The target is ribosome-binding factor A.

Target sequence: MAREFSRTSRIGEVMQRELAQLIQHDLADPRVSLVTVSHVDVTADLKYARIYVTRFNGFDSDAAADECLQGLQNAAGFLRRQLAKRVKLRVMPELQFRYDKSLEHGFYMDELISKANADQHKPDDENE

Starting minibinder sequence: HEEEDEGLSPEERRLRRIRKYRRRIFNLELTLEGLEKYLEKHDIPRARRFYRFMQRLLAEVKQELAEAEAQ

Predicted starting complex, target first:
């Protein structure tokens, strides 16, 4: 229990660091060039790693999120192989990419609140 | 969700919150690192607003962690 949690948590942290570097540096796909890795959850049996990502620019479009996930999933084999060179595991987990919409939603709500406050303060001149 | 807390003592709930906040801080700091490198190469106003939003969120979680540790 505590041993498994510590092991998978440490693995996830290392994978997140290395994946962030790989995605930013070694992928040439423009669909993924704006991606940030939010966190990595590794299953207790070490068979799967869920990689939560978000994309800058275009946060108001589900199509951009789908394109991002498709690009990452297409690169999953390459990323897994490169990750295996950097993280010394007997068997590297399969990578499952997920989009982190909670941050996107929170940011959208923050933008709405900011626009409402600006309109109240200077309704004629500060609309944007 | 709060269902997992029903069987825990107050101290066990506190320790779970602390672990949750620490993981979240670690992830937010890595995300901010990526955003900083992106913004060095790209001047996108909405991405910069997202960066500032993420900085505020990190500060809020750090405050929650400090409060939980002080209990």
């Amino acid at each position: 229990m505590a041993r498994e949690f510590s092991r998978t948590s440490r693995i996830g942290e290392v994978m997140q660091r290395e994946l962030a570097q790989l995605i930013q540096h070694d992928l040439a796909d423009p669909r993924v060039s704006l991606v940030t890795v939010s966190h990595v959850d590794v299953t207790a049996d070490l068979k799967y790693a869920r990689i939560y990502v978000t994309r800058f620019n275009g946060f108001d479009s589900d199509a951009a999120a789908d394109e991002c996930l498709q690009g990452l999933q297409n690169a999953a084999g390459f990323l897994r192989r490169q990750l295996a060179k950097r993280v010394k595991l007997r068997v590297m987990p399969e990578l499952q990419f997920r989009y982190d919409k909670s941050l996107e939603h929170g940011f959208y709500m923050d933008e709405l609140i900011s626009k409402a406050n600006a309109d109240q303060h200077k309704p004629d001149d500060e609309n944007e | 969700h709060e269902e997992e807390d029903e069987g825990l003592s107050p101290e066990e709930r506190r320790l779970r919150r602390i672990r949750k906040y620490r993981r979240r801080i670690f992830n937010l700091e890595l995300t901010l690192e990526g955003l900083e490198k992106y913004l060095e190469k790209h001047d996108i106003p909405r991405a910069r607003r997202f960066y500032r939003f993420m900085q505020r969120l990190l500060a809020e979680v750090k405050q929650e962690l400090a409060e939980a540790e002080a209990q």

All structures and effects described here are predicted by computation, and none has been measured in the laboratory.

## Trial 1: G34→I

The starting design serves as the first baseline. Its G34, in helix 1, only grazes target Q24. Replacement with isoleucine is predicted to be neutral, so the baseline stands. The new side chain reaches target A20, but binder N27 loses target H39, and the two changes may offset each other.

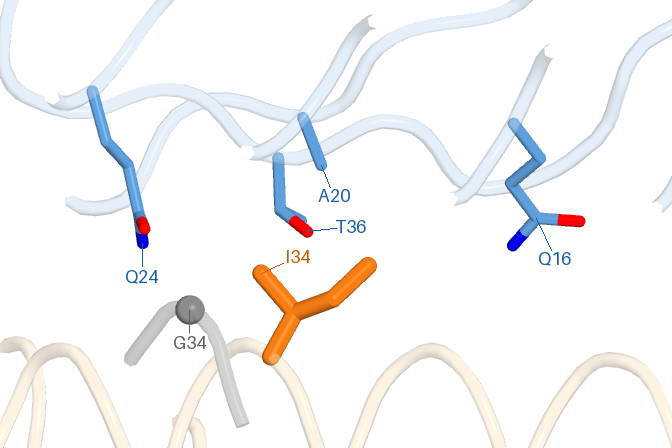
G34→I near target Q16, A20, Q24 and T36, with the old side chain gray, the new one orange and target residues blue. In every panel, a dashed line is a polar contact in that particular model; only those that persist from model to model count as bonds in the text.

## Trial 2: T31→V/F50→M

Binder T31, in helix 1, touches target T36 and hydrogen-bonds to the V37 backbone. Binder F50, in helix 2, lies against target F56, F59 and F107. Predicted affinity falls, and the pair is dropped. No reliable pose emerges to explain this, although valine lacks threonine's hydrogen-bonding hydroxyl.

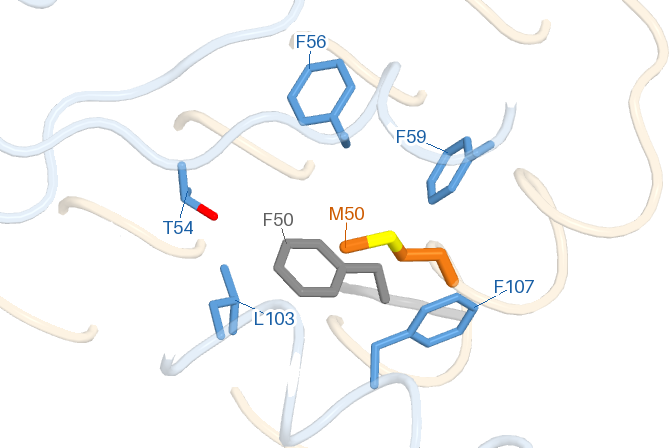
F50→M with target T54, F56, F59, L103 and F107.

## Trial 3: R23→I/G34→I

In binder helix 1, R23 has no consistent partner and G34 grazes target Q24. The pair is expected to enhance affinity and becomes the baseline. The pose shifts, placing I23 against target Q16 and R17, and I34 against target Q24, L34 and F56. Binder R19 gains a salt bridge to target E13, and binder N27 a hydrogen bond to target T36. Since G34→I alone is neutral, R23→I matters, by itself or in cooperation, perhaps by removing a positive charge near target R17.

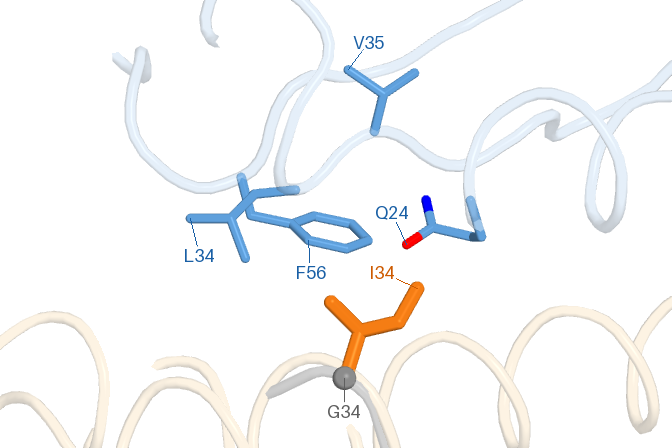
G34→I with target Q24, L34, V35 and F56, the old binder superimposed on the new pose.

## Trial 4: L35→G

Binder L35, in helix 1, rests against target F56. Removing its side chain is predicted to be beneficial, and G35 is carried forward. Glycine scarcely reaches F56, but binder I23 gains contact with target H39 and trades packing against Q16 for a backbone hydrogen bond, while binder F26 picks up Q16. Less bulk may let the helix settle more closely.

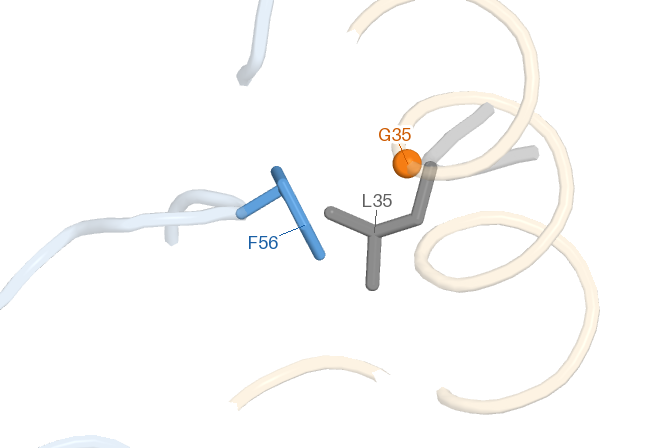
L35→G beside target F56.

## Trial 5: F50→M

Binder F50 now sits among target F56, N57, F59, L103 and F107. Methionine is predicted to be tolerated, without displacing the baseline. It keeps all these partners, presumably because a long, flexible, nonpolar chain adapts to the patch. This casts suspicion on T31→V in trial 2, although the baselines differ.

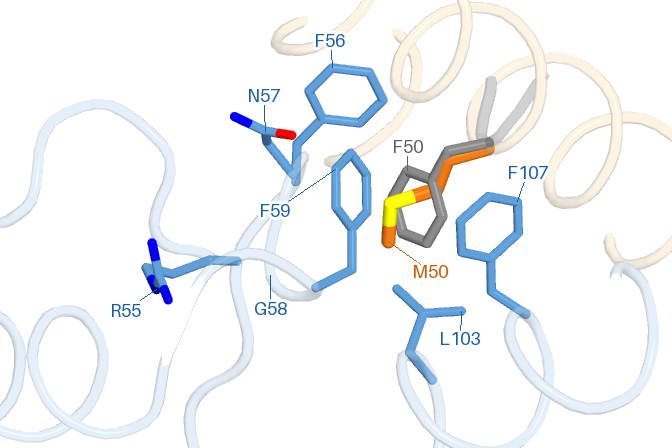
F50→M among target F56, N57, F59, L103 and F107.

## Trial 6: I34→A/R46→K

Binder I34 touches target Q24 and L34. Binder R46, in helix 2, lies along target F59 and F107 and forms a salt bridge with E111. Predicted affinity falls sharply, and neither replacement is kept. Alanine retains only target L34, while lysine keeps the aromatic contacts but misses E111 despite its charge. Either loss could contribute.

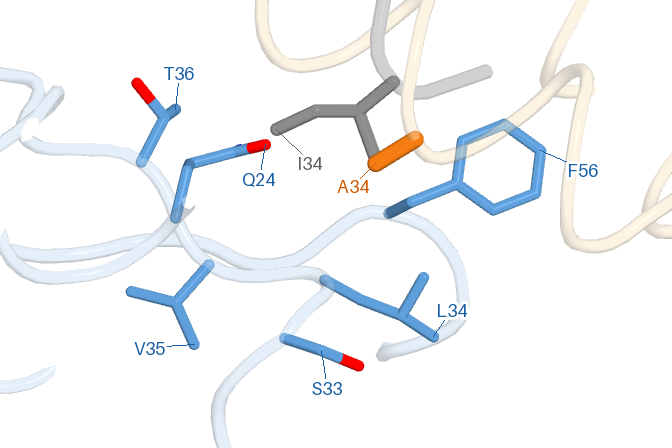
I34→A near target Q24, L34, T36 and F56.

## Trial 7: N27→T

Binder N27, in helix 1, hydrogen-bonds to target T36 and touches V37 and S38. Threonine is computed to be unfavorable and is discarded. It bonds to target Q16 and the backbone of V37 and S38, but binder I23 and T31 lose their bonds to target Q16 and T36, respectively. The new hydrogen bonds apparently cost more than they supply.

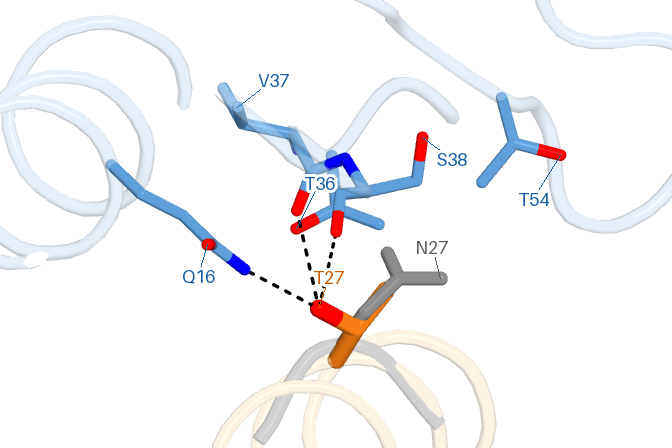
N27→T with target Q16, T36, V37 and S38.

## Trial 8: F50→I

The ring of binder F50 contacts target F56, N57, F59, L103 and F107. Isoleucine is expected to reduce affinity, so phenylalanine stays. I50 misses N57 and L103, both of which methionine reaches. Hydrophobicity alone seems insufficient when the side chain is short and branched.

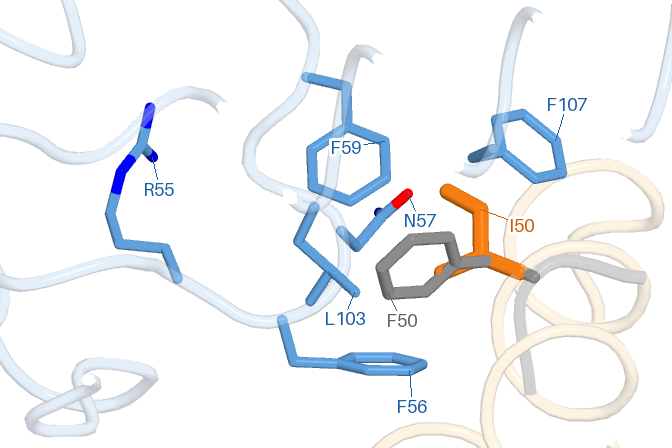
F50→I among target F56, N57, F59, L103 and F107.

## Trial 9: I34→Y/F53→I

Binder I34 meets target Q24 and L34, while F53, in helix 2, covers target G106, F107 and D110. The pair is predicted to be severely damaging and is dropped. The complex cannot be modelled with confidence. Tyrosine might crowd its site, or isoleucine might cover the surface at G106 less well than a flat ring.

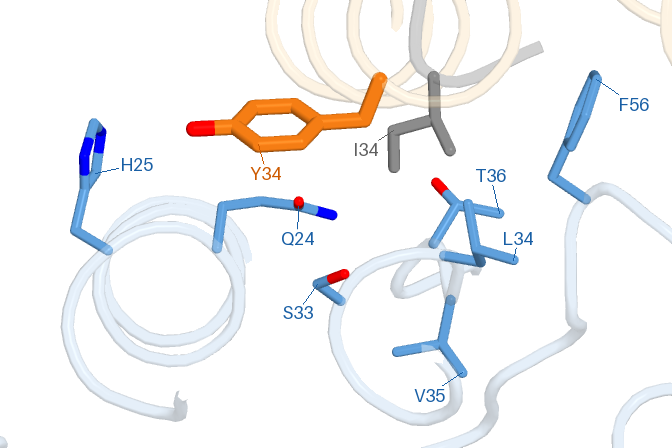
I34→Y near target Q24, H25, L34 and F56.

## Trial 10: L39→R/F50→W

Binder L39, in helix 1, touches target F56, and binder F50 fills the patch around target F56, F59, L103 and F107. The combination is computed to be strongly unfavorable, leaving the baseline unchanged. Arginine finds no lasting partner, and tryptophan loses F59. A charge beside nonpolar surface and an oversized ring are both plausible causes.

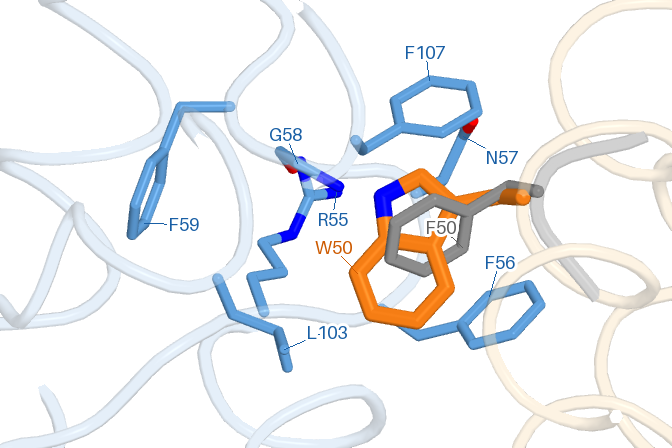
F50→W among target F56, N57, F59, L103 and F107.

## Trial 11: N27→A/L30→Q

Binder N27 hydrogen-bonds to target T36 and touches V37 and S38, while L30, a helical turn away, also contacts T36. Predicted affinity rises, and both replacements enter the baseline. A27 keeps target S38, Q30 keeps T36, and binder L8 reaches target F5. The hydrogen bonds from binder positions 27 and 31 to T36 disappear, so the contacts do not readily explain the gain. Alanine's preference for helices may help, but neither replacement is tried alone.

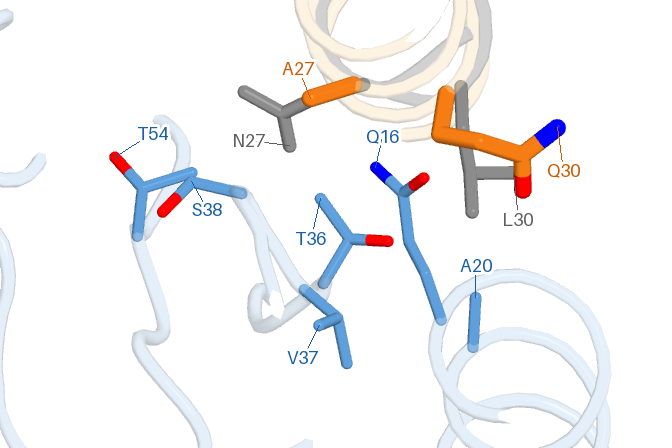
N27→A/L30→Q with target Q16, A20, T36, V37 and S38.

## Trial 12: Y38→Q/Y51→F

Binder Y38, in helix 1, touches target L34 and F56 and hydrogen-bonds to N57. Binder Y51, in helix 2, also meets F56. Predicted affinity holds steady, and the baseline remains. Both new residues preserve the nonpolar contacts, suggesting that the lost bond to N57 is dispensable.

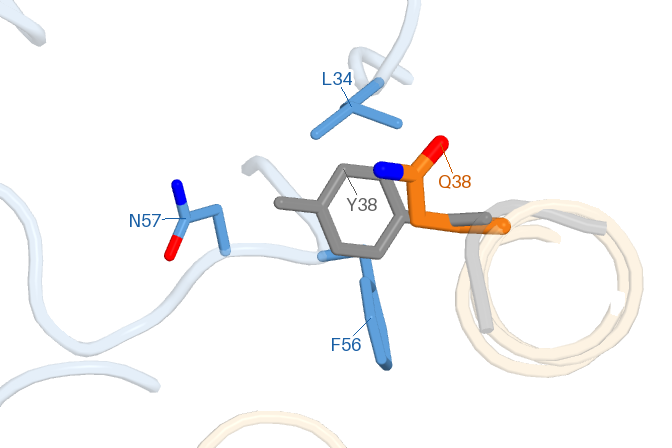
Y38→Q beside target L34, F56 and N57.

## Trial 13: E64→Q

Binder E64, in helix 2, makes no persistent contact with the target. Removing its charge is predicted to be neutral, and the replacement is not retained. Glutamine likewise has no partner, which probably explains the indifference.

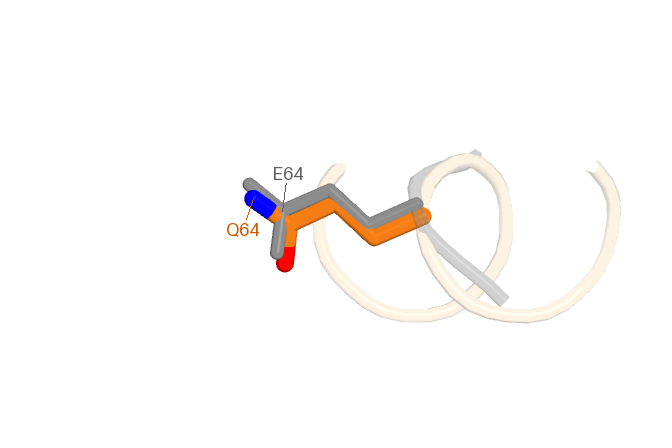
E64→Q, with no target residue near enough to draw.

## Trial 14: G35→M/R46→M

Binder G35 skims target F56, while R46 contacts target F59 and F107 and pairs with E111. These replacements are expected to reduce affinity greatly and are discarded. M35 presses against F56, which binder L39 no longer touches. M46 keeps the aromatic contacts but cannot form a salt bridge. Restored bulk, lost charge or both may be responsible.

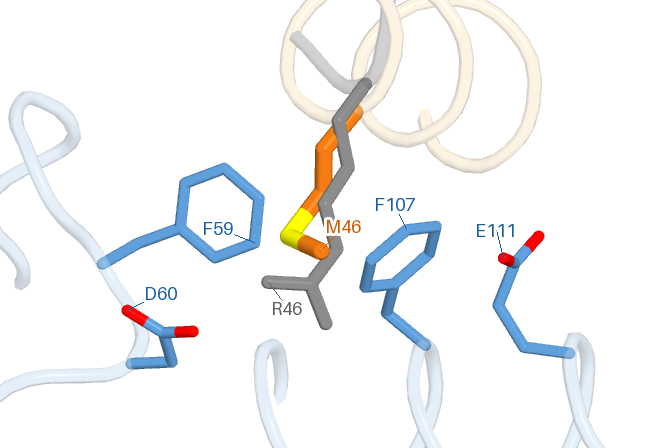
R46→M with target F59, D60, F107 and E111.

## Trial 15: R49→L/R56→K

In binder helix 2, R49 leans on target F107 and R56 forms a salt bridge with target D110. The pair is predicted to be tolerated, with no change of baseline. Leucine keeps the packing and lysine the salt bridge, so each seems to supply what its position uses.

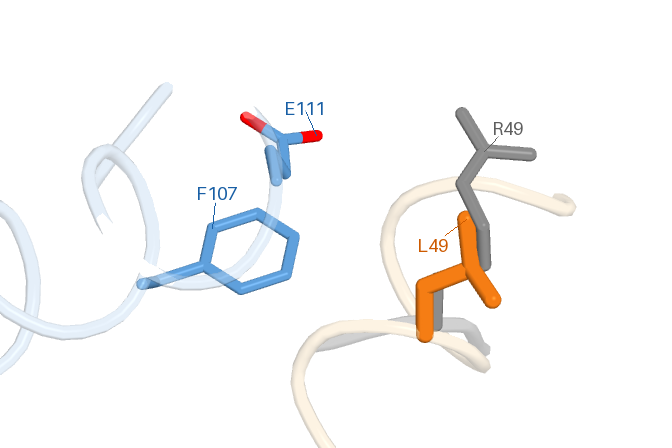
R49→L beside target F107 and E111.

## Trial 16: F50→M

In the present baseline, binder F50 still contacts target F56, N57, F59, L103 and F107. Methionine is again predicted to be neutral and is not adopted. It reaches the same residues, supporting the inference that fit matters more here than aromaticity.

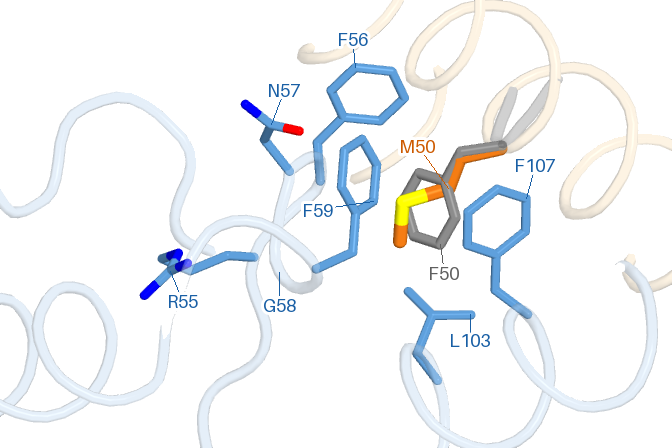
F50→M with target F56, N57, F59, L103 and F107.

## Trial 17: E12→Y

Binder E12, early in helix 1, has no regular target partner. With tyrosine, predicted affinity is essentially unchanged, and the baseline stands. Binder Y12 and R19 now touch target F5 while binder L8 lets go, which may be an even exchange.

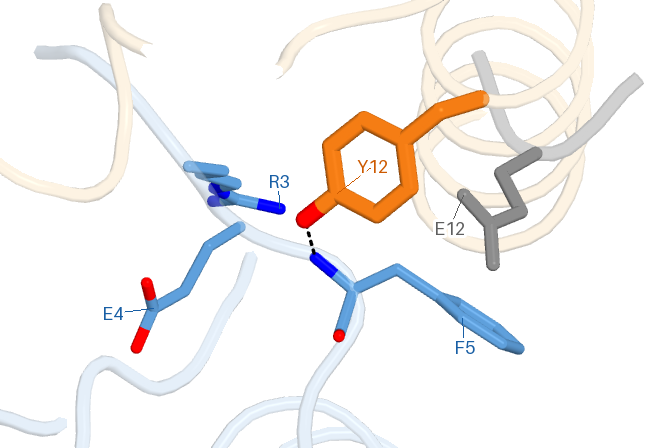
E12→Y near target R3, E4 and F5.

## Trial 18: F26→I/R46→A

Binder F26, in helix 1, spans target Q16, R17 and A20, and R46 engages target F59, F107 and E111. The pair is predicted to be deleterious and is dropped. Of these partners, I26 keeps only R17 and A46 only F59. Both helices lose contact, and either could account for the result.

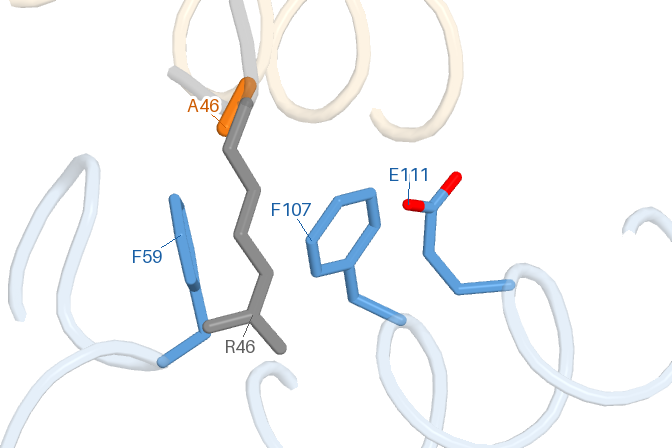
R46→A with target F59, F107 and E111.

## Trial 19: Y38→N/R49→F

Binder Y38 touches target L34 and F56 and bonds to N57, while R49 rests on target F107. Predicted affinity falls, so the baseline is kept. F49 contacts target F107 and E111, and N38 contacts target L34 and F59. Binder positions 38 and 39 both lose target F56, a possible cause given that Q38 retains it in trial 12, though R49→F may also contribute.

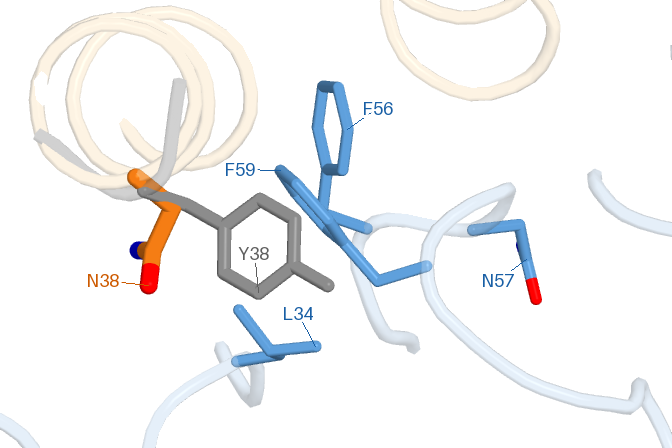
Y38→N near target L34, F56, N57 and F59.

## The final design

The best design carries R23→I/N27→A/L30→Q/G34→I/L35→G, and its predicted affinity is far higher than that of the start.

Final sequence: HEEEDEGLSPEERRLRRIRKYRIRIFALEQTLEIGEKYLEKHDIPRARRFYRFMQRLLAEVKQELAEAEAQ

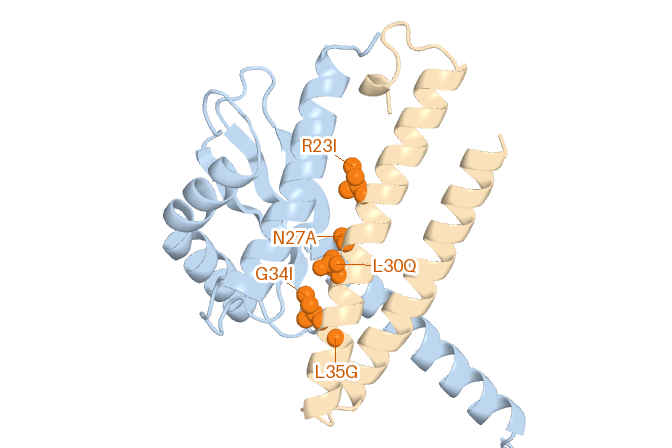
The whole final complex, with the target pale blue, the binder pale orange and side chains that differ from the start as orange spheres.

The predictions favor a binder that covers the nonpolar patch of target F56, F59, L103 and F107. At binder position 50, phenylalanine or methionine suits this patch, whereas isoleucine falls short. Around it, they favor keeping L39, F53 and a residue at 38 long enough to reach target F56. Arginine appears preferable at 46, where it combines packing with a salt bridge to target E111: every variant lacking it fares worse, though each carries a second replacement. Leucine at 49 and lysine at 56, the latter facing target D110, are tolerated together.

Along binder helix 1, the predictions favor isoleucine at 23 and 34, glycine at 35, and A27 together with Q30, with F26 and T31 left in place. They argue against threonine at 27 and, less certainly because the evidence comes from pairs, against alanine or tyrosine at 34, valine at 31, arginine at 39 and tryptophan at 50.